Mutations in a minibinder against a bacterial four helix bundle protein

The target is a four helix bundle protein from bacteria, possibly a single domain of it.

Target sequence: MPRLLSKTDLEERTKLFAIALIKFISTLPRSNINDVILYQLLKAGTSIGANYREANRAESKNDFKHKIGIVQKEASETQCWLELMNETDLFDKSKVLPLLNESSELLAIFTSIGKKLKGI

Starting binder sequence: VDYRKLTDEELDELSEDDARLVKKMQFVYAGYELLKDALEREGGRATPDEVRKLRLVRDAARELGRRVERRLGQ

Computed backbone of the complex, before any changes:
Amino acid sequence: MPRLLSKTDLEERTKLFAIALIKFISTLPRSNINDVILYQLLKAGTSIGANYREANRAESKNDFKHKIGIVQKEASETQCWLELMNETDLFDKSKVLPLLNESSELLAIFTSIGKKLKGI
Amino acid sequence: VDYRKLTDEELDELSEDDARLVKKMQFVYAGYELLKDALEREGGRATPDEVRKLRLVRDAARELGRRVERRLGQ
């Protein structure tokens, strides 16, 4: 499966990731602990695409750089929650692993974008 | 050194692998505190499953802390 990096393709990929997160979370049992974890995951995970779309609408290169930093932060938080879930028995690992893999790829992509901006 | 309190600037001074380990440890400790606070705000007694989950996150944080100390401790 290709991992395209064009502006439009990355917007679509982050949207599909958010949809996959929503579907995953909707299948899980509710509890006080679960709700805290799942809310944090959902908030961070859906914010990746939302903030990336805003970065693509930035009014300046400095504004774009700042917004990419926000996208990186949201991707990192998403990946960290999924990694914790994959390393513990908090939830069904078979459904977590595909999301963890995609979140790790998204984090690598936005980290690379951020490094290019810092070097410039 | 309190690795849980390293700033982003201090983390940038570490190798990529060391910074990643410290960041993961910091994240899991913050997650533990978030879950603990949520249970305390609910007021009632935590269920056995909630205690188990909180313990799982606590133990993960402590293991990461030990890994950080072994690698970076002075």

All structures and effects on binding here are computed predictions, and none has been measured.

What does E42R+E50Q+V57T+A60Y do to the starting design? Binder Glu42, in helix 2, touches target Asn32. In binder helix 3, Glu50 and Val57 rest against target Ile33 and Leu90, while Ala60 grazes target Leu84.

Result: The mutant is predicted to bind worse. It cannot be placed reliably on the target, so its contacts are unknown, and no single mutation can be blamed.

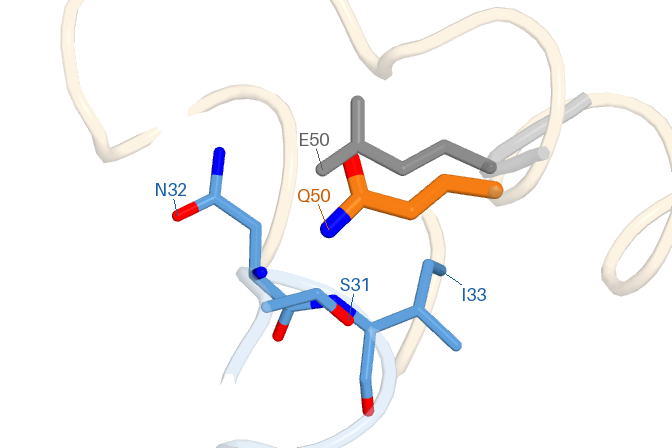
E50Q, overlaid on the earlier design's pose near target Ser31, Asn32 and Ile33, with the old side chain gray, the new one orange and target residues blue. Here and below, any dashes link polar atoms that lie close in one sampled model; some don't hold up in repeat predictions, and the text doesn't count them.

How does V57L fare? It enlarges the binder's helix 3 valine that lies against target Leu90.

Result: It comes out far behind the start in the prediction, with no dependable binding arrangement. Both residues are hydrophobic, so the difficulty may be leucine's longer reach or different branching.

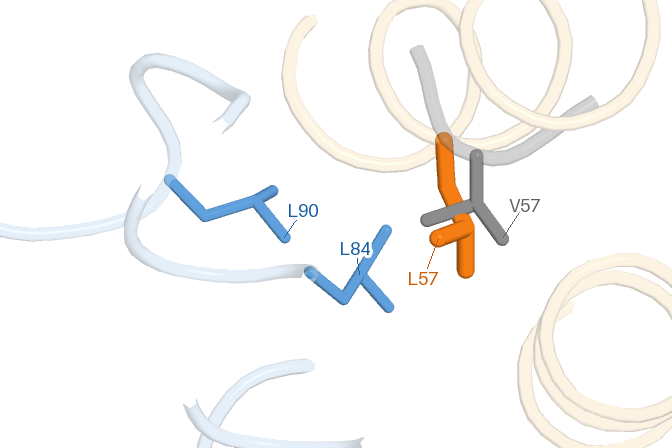
V57L beside target Leu84 and Leu90.

What follows from K24H+F27N+V28F+L34S in binder helix 2? Lys24 forms salt bridges with target Glu83 and Glu87, Phe27 contacts target Cys80 and Trp81, Val28 meets target Leu84, and Leu34 lies against target Val36 and Gln40.

Result: The set is expected to reduce affinity greatly, and the binder's position becomes uncertain. Losing a positive charge, making two hydrophobic residues polar and adding bulk could each contribute.

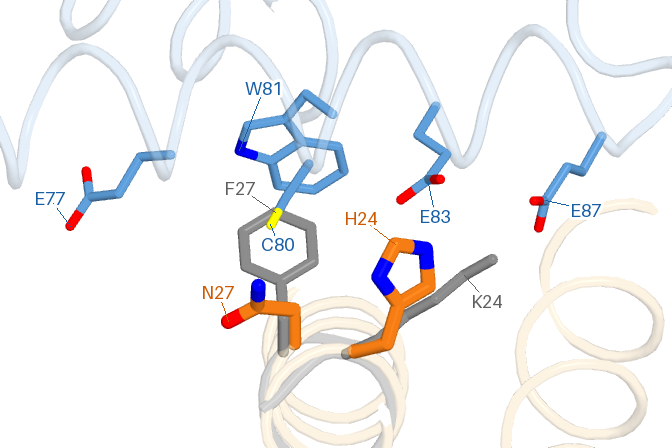
K24H+F27N, overlaid on the earlier design's pose near target Cys80, Trp81, Glu83 and Glu87.

What happens when E50K reverses a charge in binder helix 3? The original glutamate leans against target Ile33.

Result: Binding is predicted to be far worse than for the start. No trustworthy complex emerges to explain why, though a long, positive side chain may be a poor match for this end of the target helix.

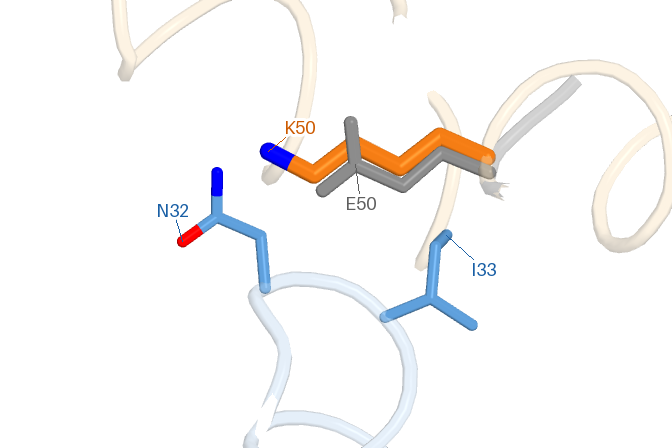
E50K, overlaid on the earlier design's pose near target Asn32 and Ile33.

What is the effect of K53S? Binder Lys53, in helix 3, lies against target Ile33 and Leu90.

Result: The mutation is predicted to destabilize the complex, leaving its geometry unclear. Lysine's long hydrocarbon stem can cover hydrophobic neighbors, and serine is probably too short to do so.

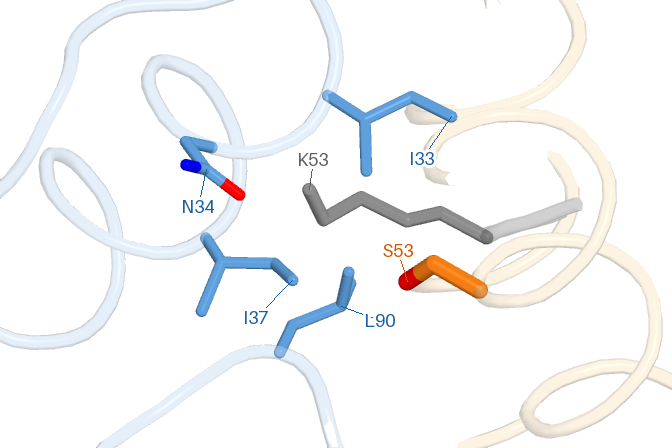
K53S among target Ile33, Asn34, Ile37 and Leu90.

How does L35F compare with the start? It puts an aromatic ring in binder helix 2, where leucine nestles among target Ile33, Val36 and Ile37.

Result: This mutant comes out behind in the prediction and has no well-defined placement. A rigid ring may fit this aliphatic patch less easily than leucine.

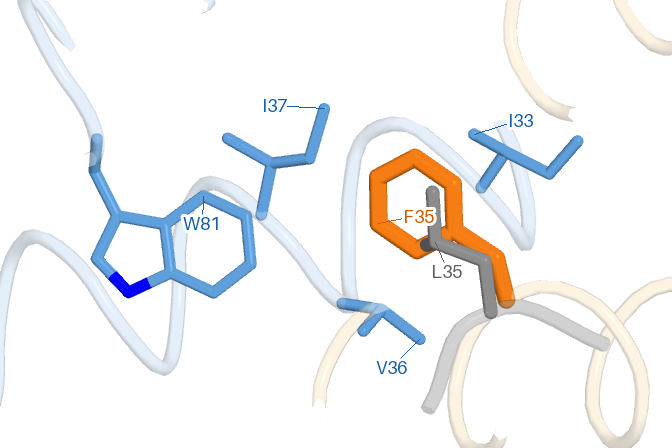
L35F near target Ile33, Val36, Ile37 and Trp81.

What about F27W, also in binder helix 2? It enlarges the ring that contacts target Cys80 and Trp81.

Result: Tryptophan is expected to reduce affinity sharply. Its contacts cannot be assigned with confidence, but the double ring may be too large for the site.

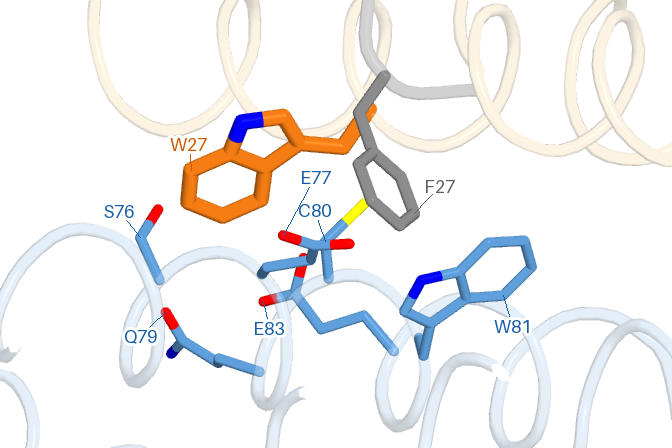
F27W near target Glu77, Cys80, Trp81 and Glu83.

What does E50D change? It keeps the negative charge of binder Glu50, which touches target Ile33, and shortens the side chain by one carbon.

Result: The mutant is predicted to bind far better and becomes the running best. Asp50 keeps the contact with target Ile33 and forms hydrogen bonds to that residue's backbone and to target Ser31. Binder Val57 also gains contact with target Leu84. The shorter side chain probably holds its carboxylate neatly at the start of a target helix, where exposed backbone NH groups favor negative charge, which would also fit the outcome of E50K.

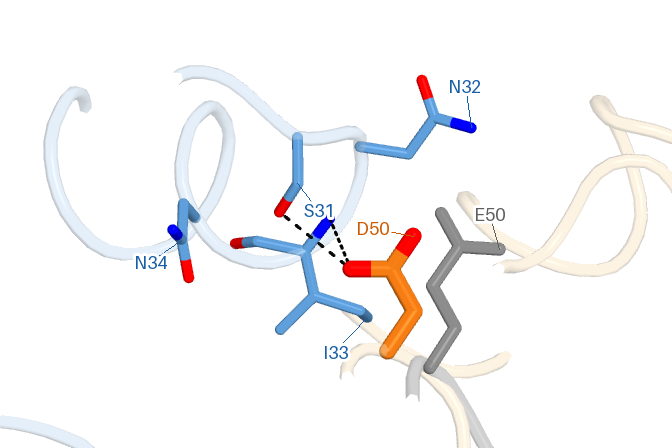
E50D beside target Ser31, Asn32, Ile33 and Asn34.

With Asp50 carried forward, what does L35W do? Binder Leu35 still sits among target Ile33, Val36 and Ile37.

Result: It falls far behind the running best in the prediction. Trp35 touches target Ile33, Ile37 and Leu90, and binder Ala38 now meets target Val36. Farther away, binder Lys24 loses its salt bridge to target Glu87, and binder Val28 leaves target Leu84. The bulky ring seems to displace helix 2.

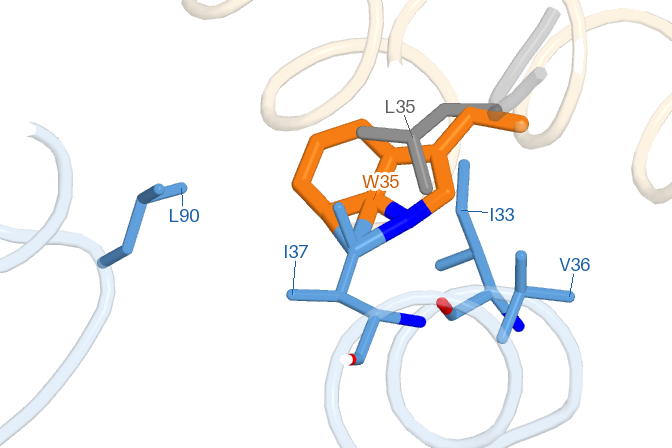
L35W among target Ile33, Val36, Ile37 and Leu90.

And L35Y? This replaces the same binder leucine, in the same hydrophobic patch, with a ring bearing a hydroxyl.

Result: Much worse binding is predicted, without a reliable arrangement of the two chains. All three aromatic replacements trail leucine, suggesting that the patch prefers a smaller, aliphatic partner.

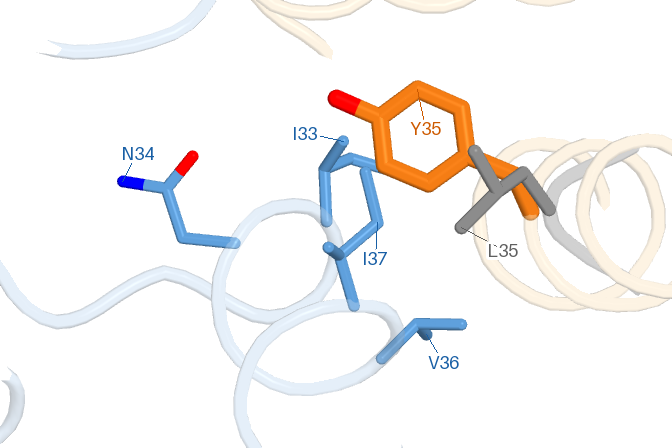
L35Y near target Ile33, Asn34, Val36 and Ile37.

How does A38T+L39A+R52S+K53S fare? In binder helix 2, Ala38 skims target Val36 and Leu39 contacts target Asn32 and Ile33. In helix 3, Arg52 hydrogen bonds to the backbone of target Asp89. Binder Lys53 lies against target Ile33 and Leu90, with hydrogen bonds to target Asn34 and the Leu90 backbone.

Result: Together they are predicted to destabilize the complex severely, and the new contacts are uncertain. Shortening three interacting side chains probably costs both packing and hydrogen bonds, though their shares cannot be separated.

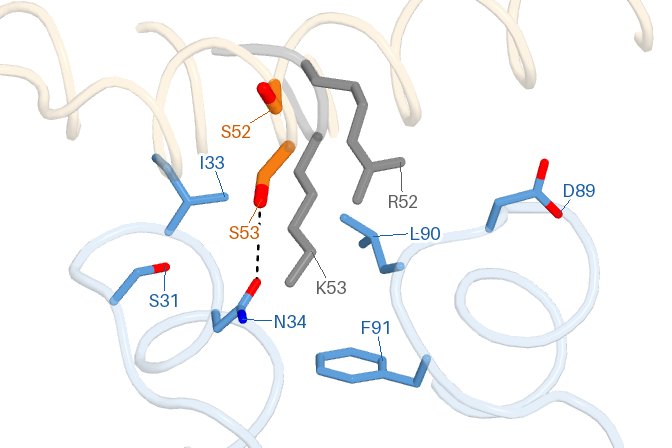
R52S+K53S near target Ile33, Asn34, Asp89 and Leu90.

What comes of adding a methyl group with G31A? Binder Gly31, in helix 2, makes only glancing contact with target Trp81.

Result: The mutation is expected to enhance affinity and joins E50D in the running best. Binder Ala31 and Leu34 both now rest against target Trp81, while binder Phe27 loses a contact with target Glu77. The methyl probably fills a small gap, and alanine also favors a helix more than glycine does.

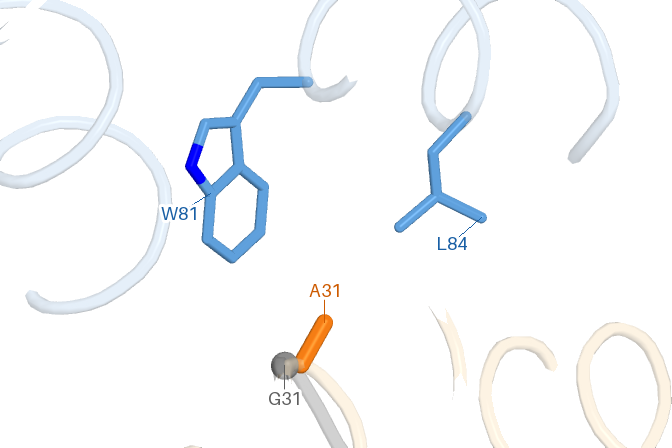
G31A beside target Trp81 and Leu84.

What does F27I do on this background? It exchanges the binder ring facing target Cys80 and Trp81 for a branched aliphatic side chain.

Result: The prediction puts it far behind. Ile27 still reaches both residues and adds target Glu77, and binder Asp8 and Glu16 gain salt bridges to target Lys73 and Lys115. However, binder Val28 and Leu34 lose target Leu84 and Trp81, and binder Asp50 loses its hydrogen bond to target Ser31. Taken with F27W, this suggests that phenylalanine's shape helps seat the whole interface.

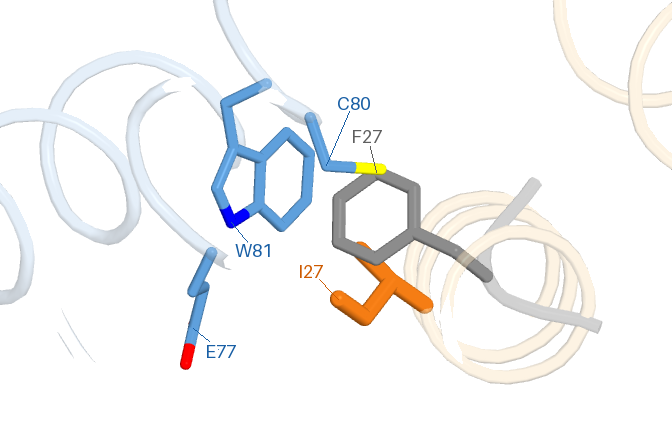
F27I beside target Glu77, Cys80 and Trp81.

What is the effect of K24R+L34V+E42N+L54A? In binder helix 2, Lys24 pairs with target Glu83 and Glu87, Leu34 contacts target Val36, Gln40 and Trp81, and Glu42 hydrogen bonds to target Asn32. Binder Leu54, in helix 3, has no consistent target contact.

Result: This combination is predicted to bind worse. Arg24 keeps both salt bridges and Asn42 keeps the hydrogen bond, while Ala54 stays clear of the target. Val34 only brushes target Val36, making lost packing there a plausible cause, although it is not isolated.

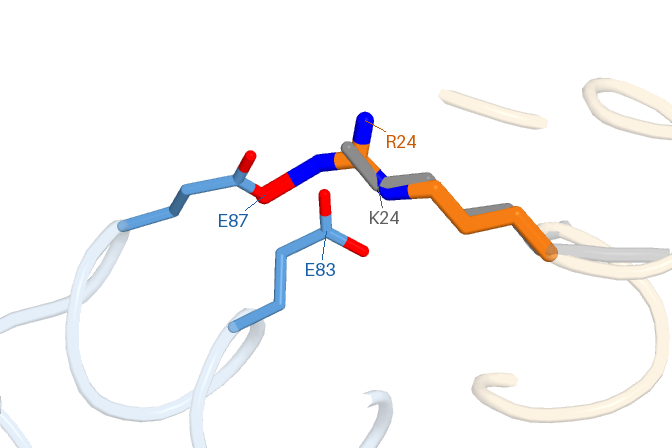
K24R beside target Glu83 and Glu87.

How does L34I+K53E+L56A+A60L compare? Binder Leu34 spans target Val36, Gln40 and Trp81. In binder helix 3, Lys53 contacts target Ile33, Asn34 and Leu90, Leu56 meets target Asp89, and Ala60 grazes target Leu84 and Thr88.

Result: The set is expected to reduce affinity. Leu60 gains packing against target Leu84, Glu87 and Thr88, but Ile34 and Ala56 make only faint contacts. Glu53 hydrogen bonds to target Ser31 instead of Asn34, and binder Asp50 shifts from target Ser31 and Ile33 to Asn32. Repulsion between these two binder acids, or thinner packing at position 34, may outweigh the gain.

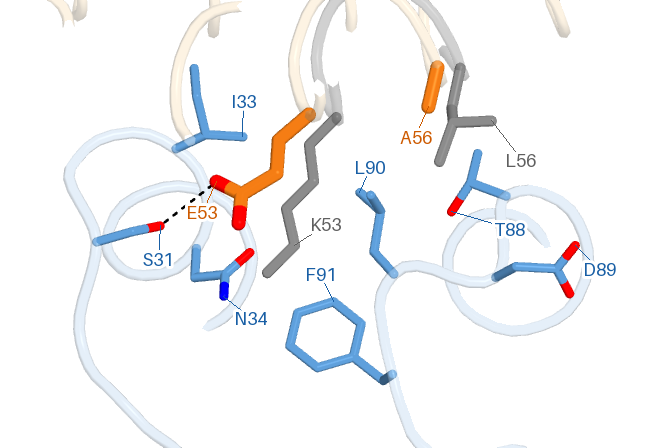
K53E+L56A near target Ser31, Ile33, Asn34, Asp89 and Leu90.

What happens with E42A+R45Q+L54V+L56A? Binder Glu42 hydrogen bonds to target Asn32, and binder Leu56 touches target Asp89. Neither Arg45, in a binder loop, nor Leu54, in helix 3, makes a lasting target contact.

Result: The mutant comes out ahead in the prediction, and all four mutations enter the running best. Val54 now contacts target Ile33, which binder Leu35 relinquishes. Ala42 still touches target Asn32 without the hydrogen bond, and Gln45 and Ala56 only skim the target. Rearranged packing around target Ile33 may explain the gain, but no one mutation can be credited.

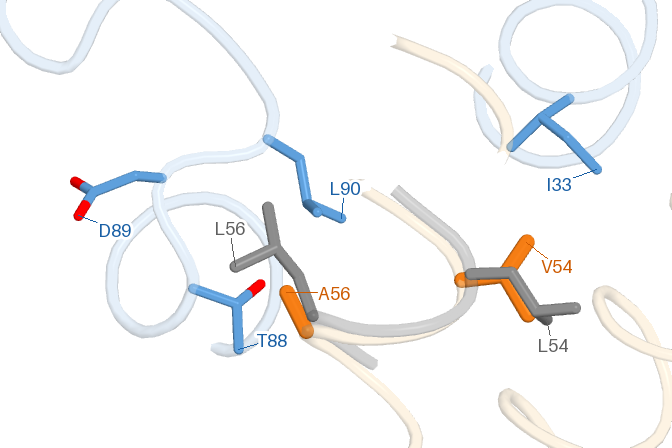
L54V+L56A near target Ile33, Thr88, Asp89 and Leu90.

What does L34M do? It puts a flexible, unbranched side chain where binder Leu34 meets target Val36, Gln40 and Trp81.

Result: Predicted binding is about unchanged, and the running best keeps leucine. Met34 reaches the same target residues, whereas valine and isoleucine do not in their combined mutants, so reach appears to matter here.

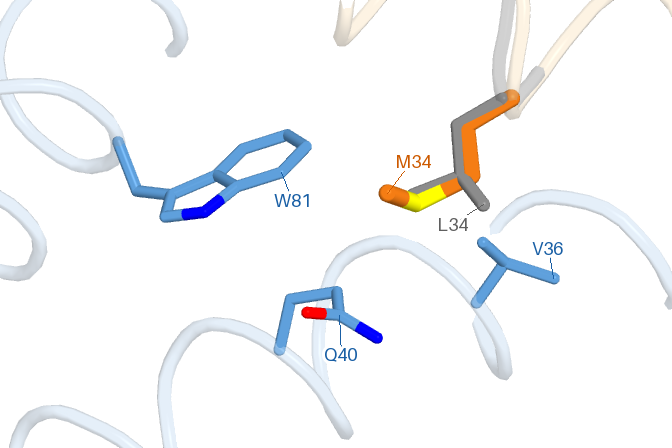
L34M beside target Val36, Gln40 and Trp81.

What follows from D50W? Binder Asp50 touches target Ile33 and hydrogen bonds to its backbone and to target Ser31.

Result: The mutation is predicted to destabilize the complex greatly. Trp50 lies against target Asn32 and Ile33 but makes neither hydrogen bond. Binder Leu39 and Ala42 lose target Ile33 and Asn32, and binder Lys53 loses its bond to the target Leu90 backbone. Added bulk apparently cannot replace a well-placed carboxylate.

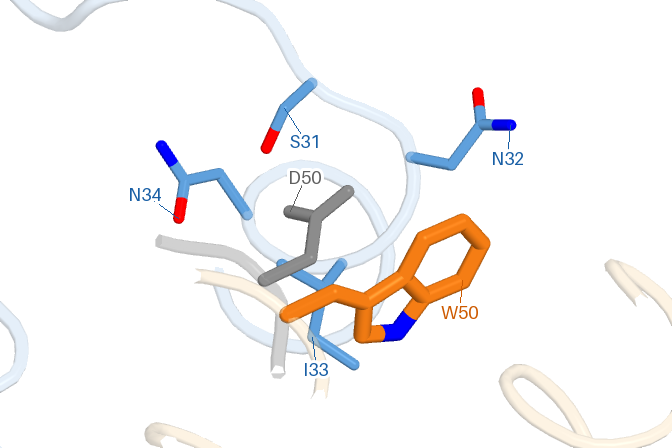
D50W beside target Ser31, Asn32, Ile33 and Asn34.

The best design overall carries G31A+E42A+R45Q+E50D+L54V+L56A. It is predicted to bind far better than the start, with a confidently modeled interface.

Final binder sequence: VDYRKLTDEELDELSEDDARLVKKMQFVYAAYELLKDALERAGGQATPDDVRKVRAVRDAARELGRRVERRLGQ

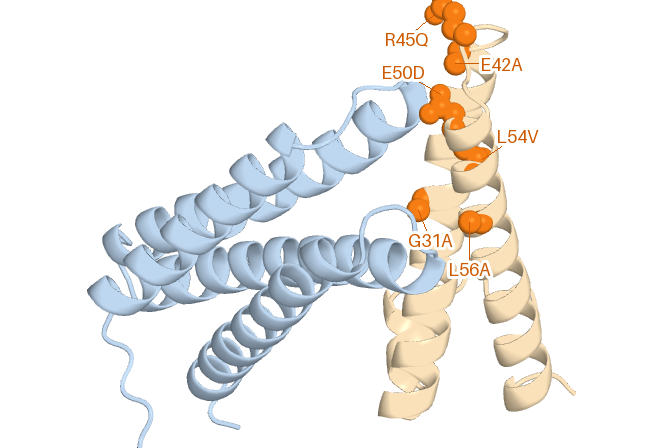
The whole final complex, with the target pale blue, the binder pale orange and side chains that differ from the start as orange spheres.

What does this target want from a binder? The predictions favor a hydrophobic face on binder helix 2. Phenylalanine at 27 and a small alanine at 31 meet target Trp81, and valine at 28 meets target Leu84. Leucine or methionine at 34 spans target Val36, Gln40 and Trp81, while leucines at 35 and 39 cover target Ile33, Val36 and Ile37. From helix 3, valines at 54 and 57 add contacts with target Ile33, Leu84 and Leu90.

Around that face, the clearest predicted preference is for aspartate at binder position 50, hydrogen bonded to target Ser31 and the Ile33 backbone. The favored design also keeps a positive side chain at 24 for target Glu83 and Glu87, and long, basic residues at 52 and 53 to reach the backbone of target Asp89 and Leu90.

The predictions disfavor aromatic rings at binder position 35, tryptophan or isoleucine at 27, leucine at 57, serine at 53, and lysine or tryptophan at 50. Valine and isoleucine at 34 are also suspect, though that evidence comes only from combined mutations.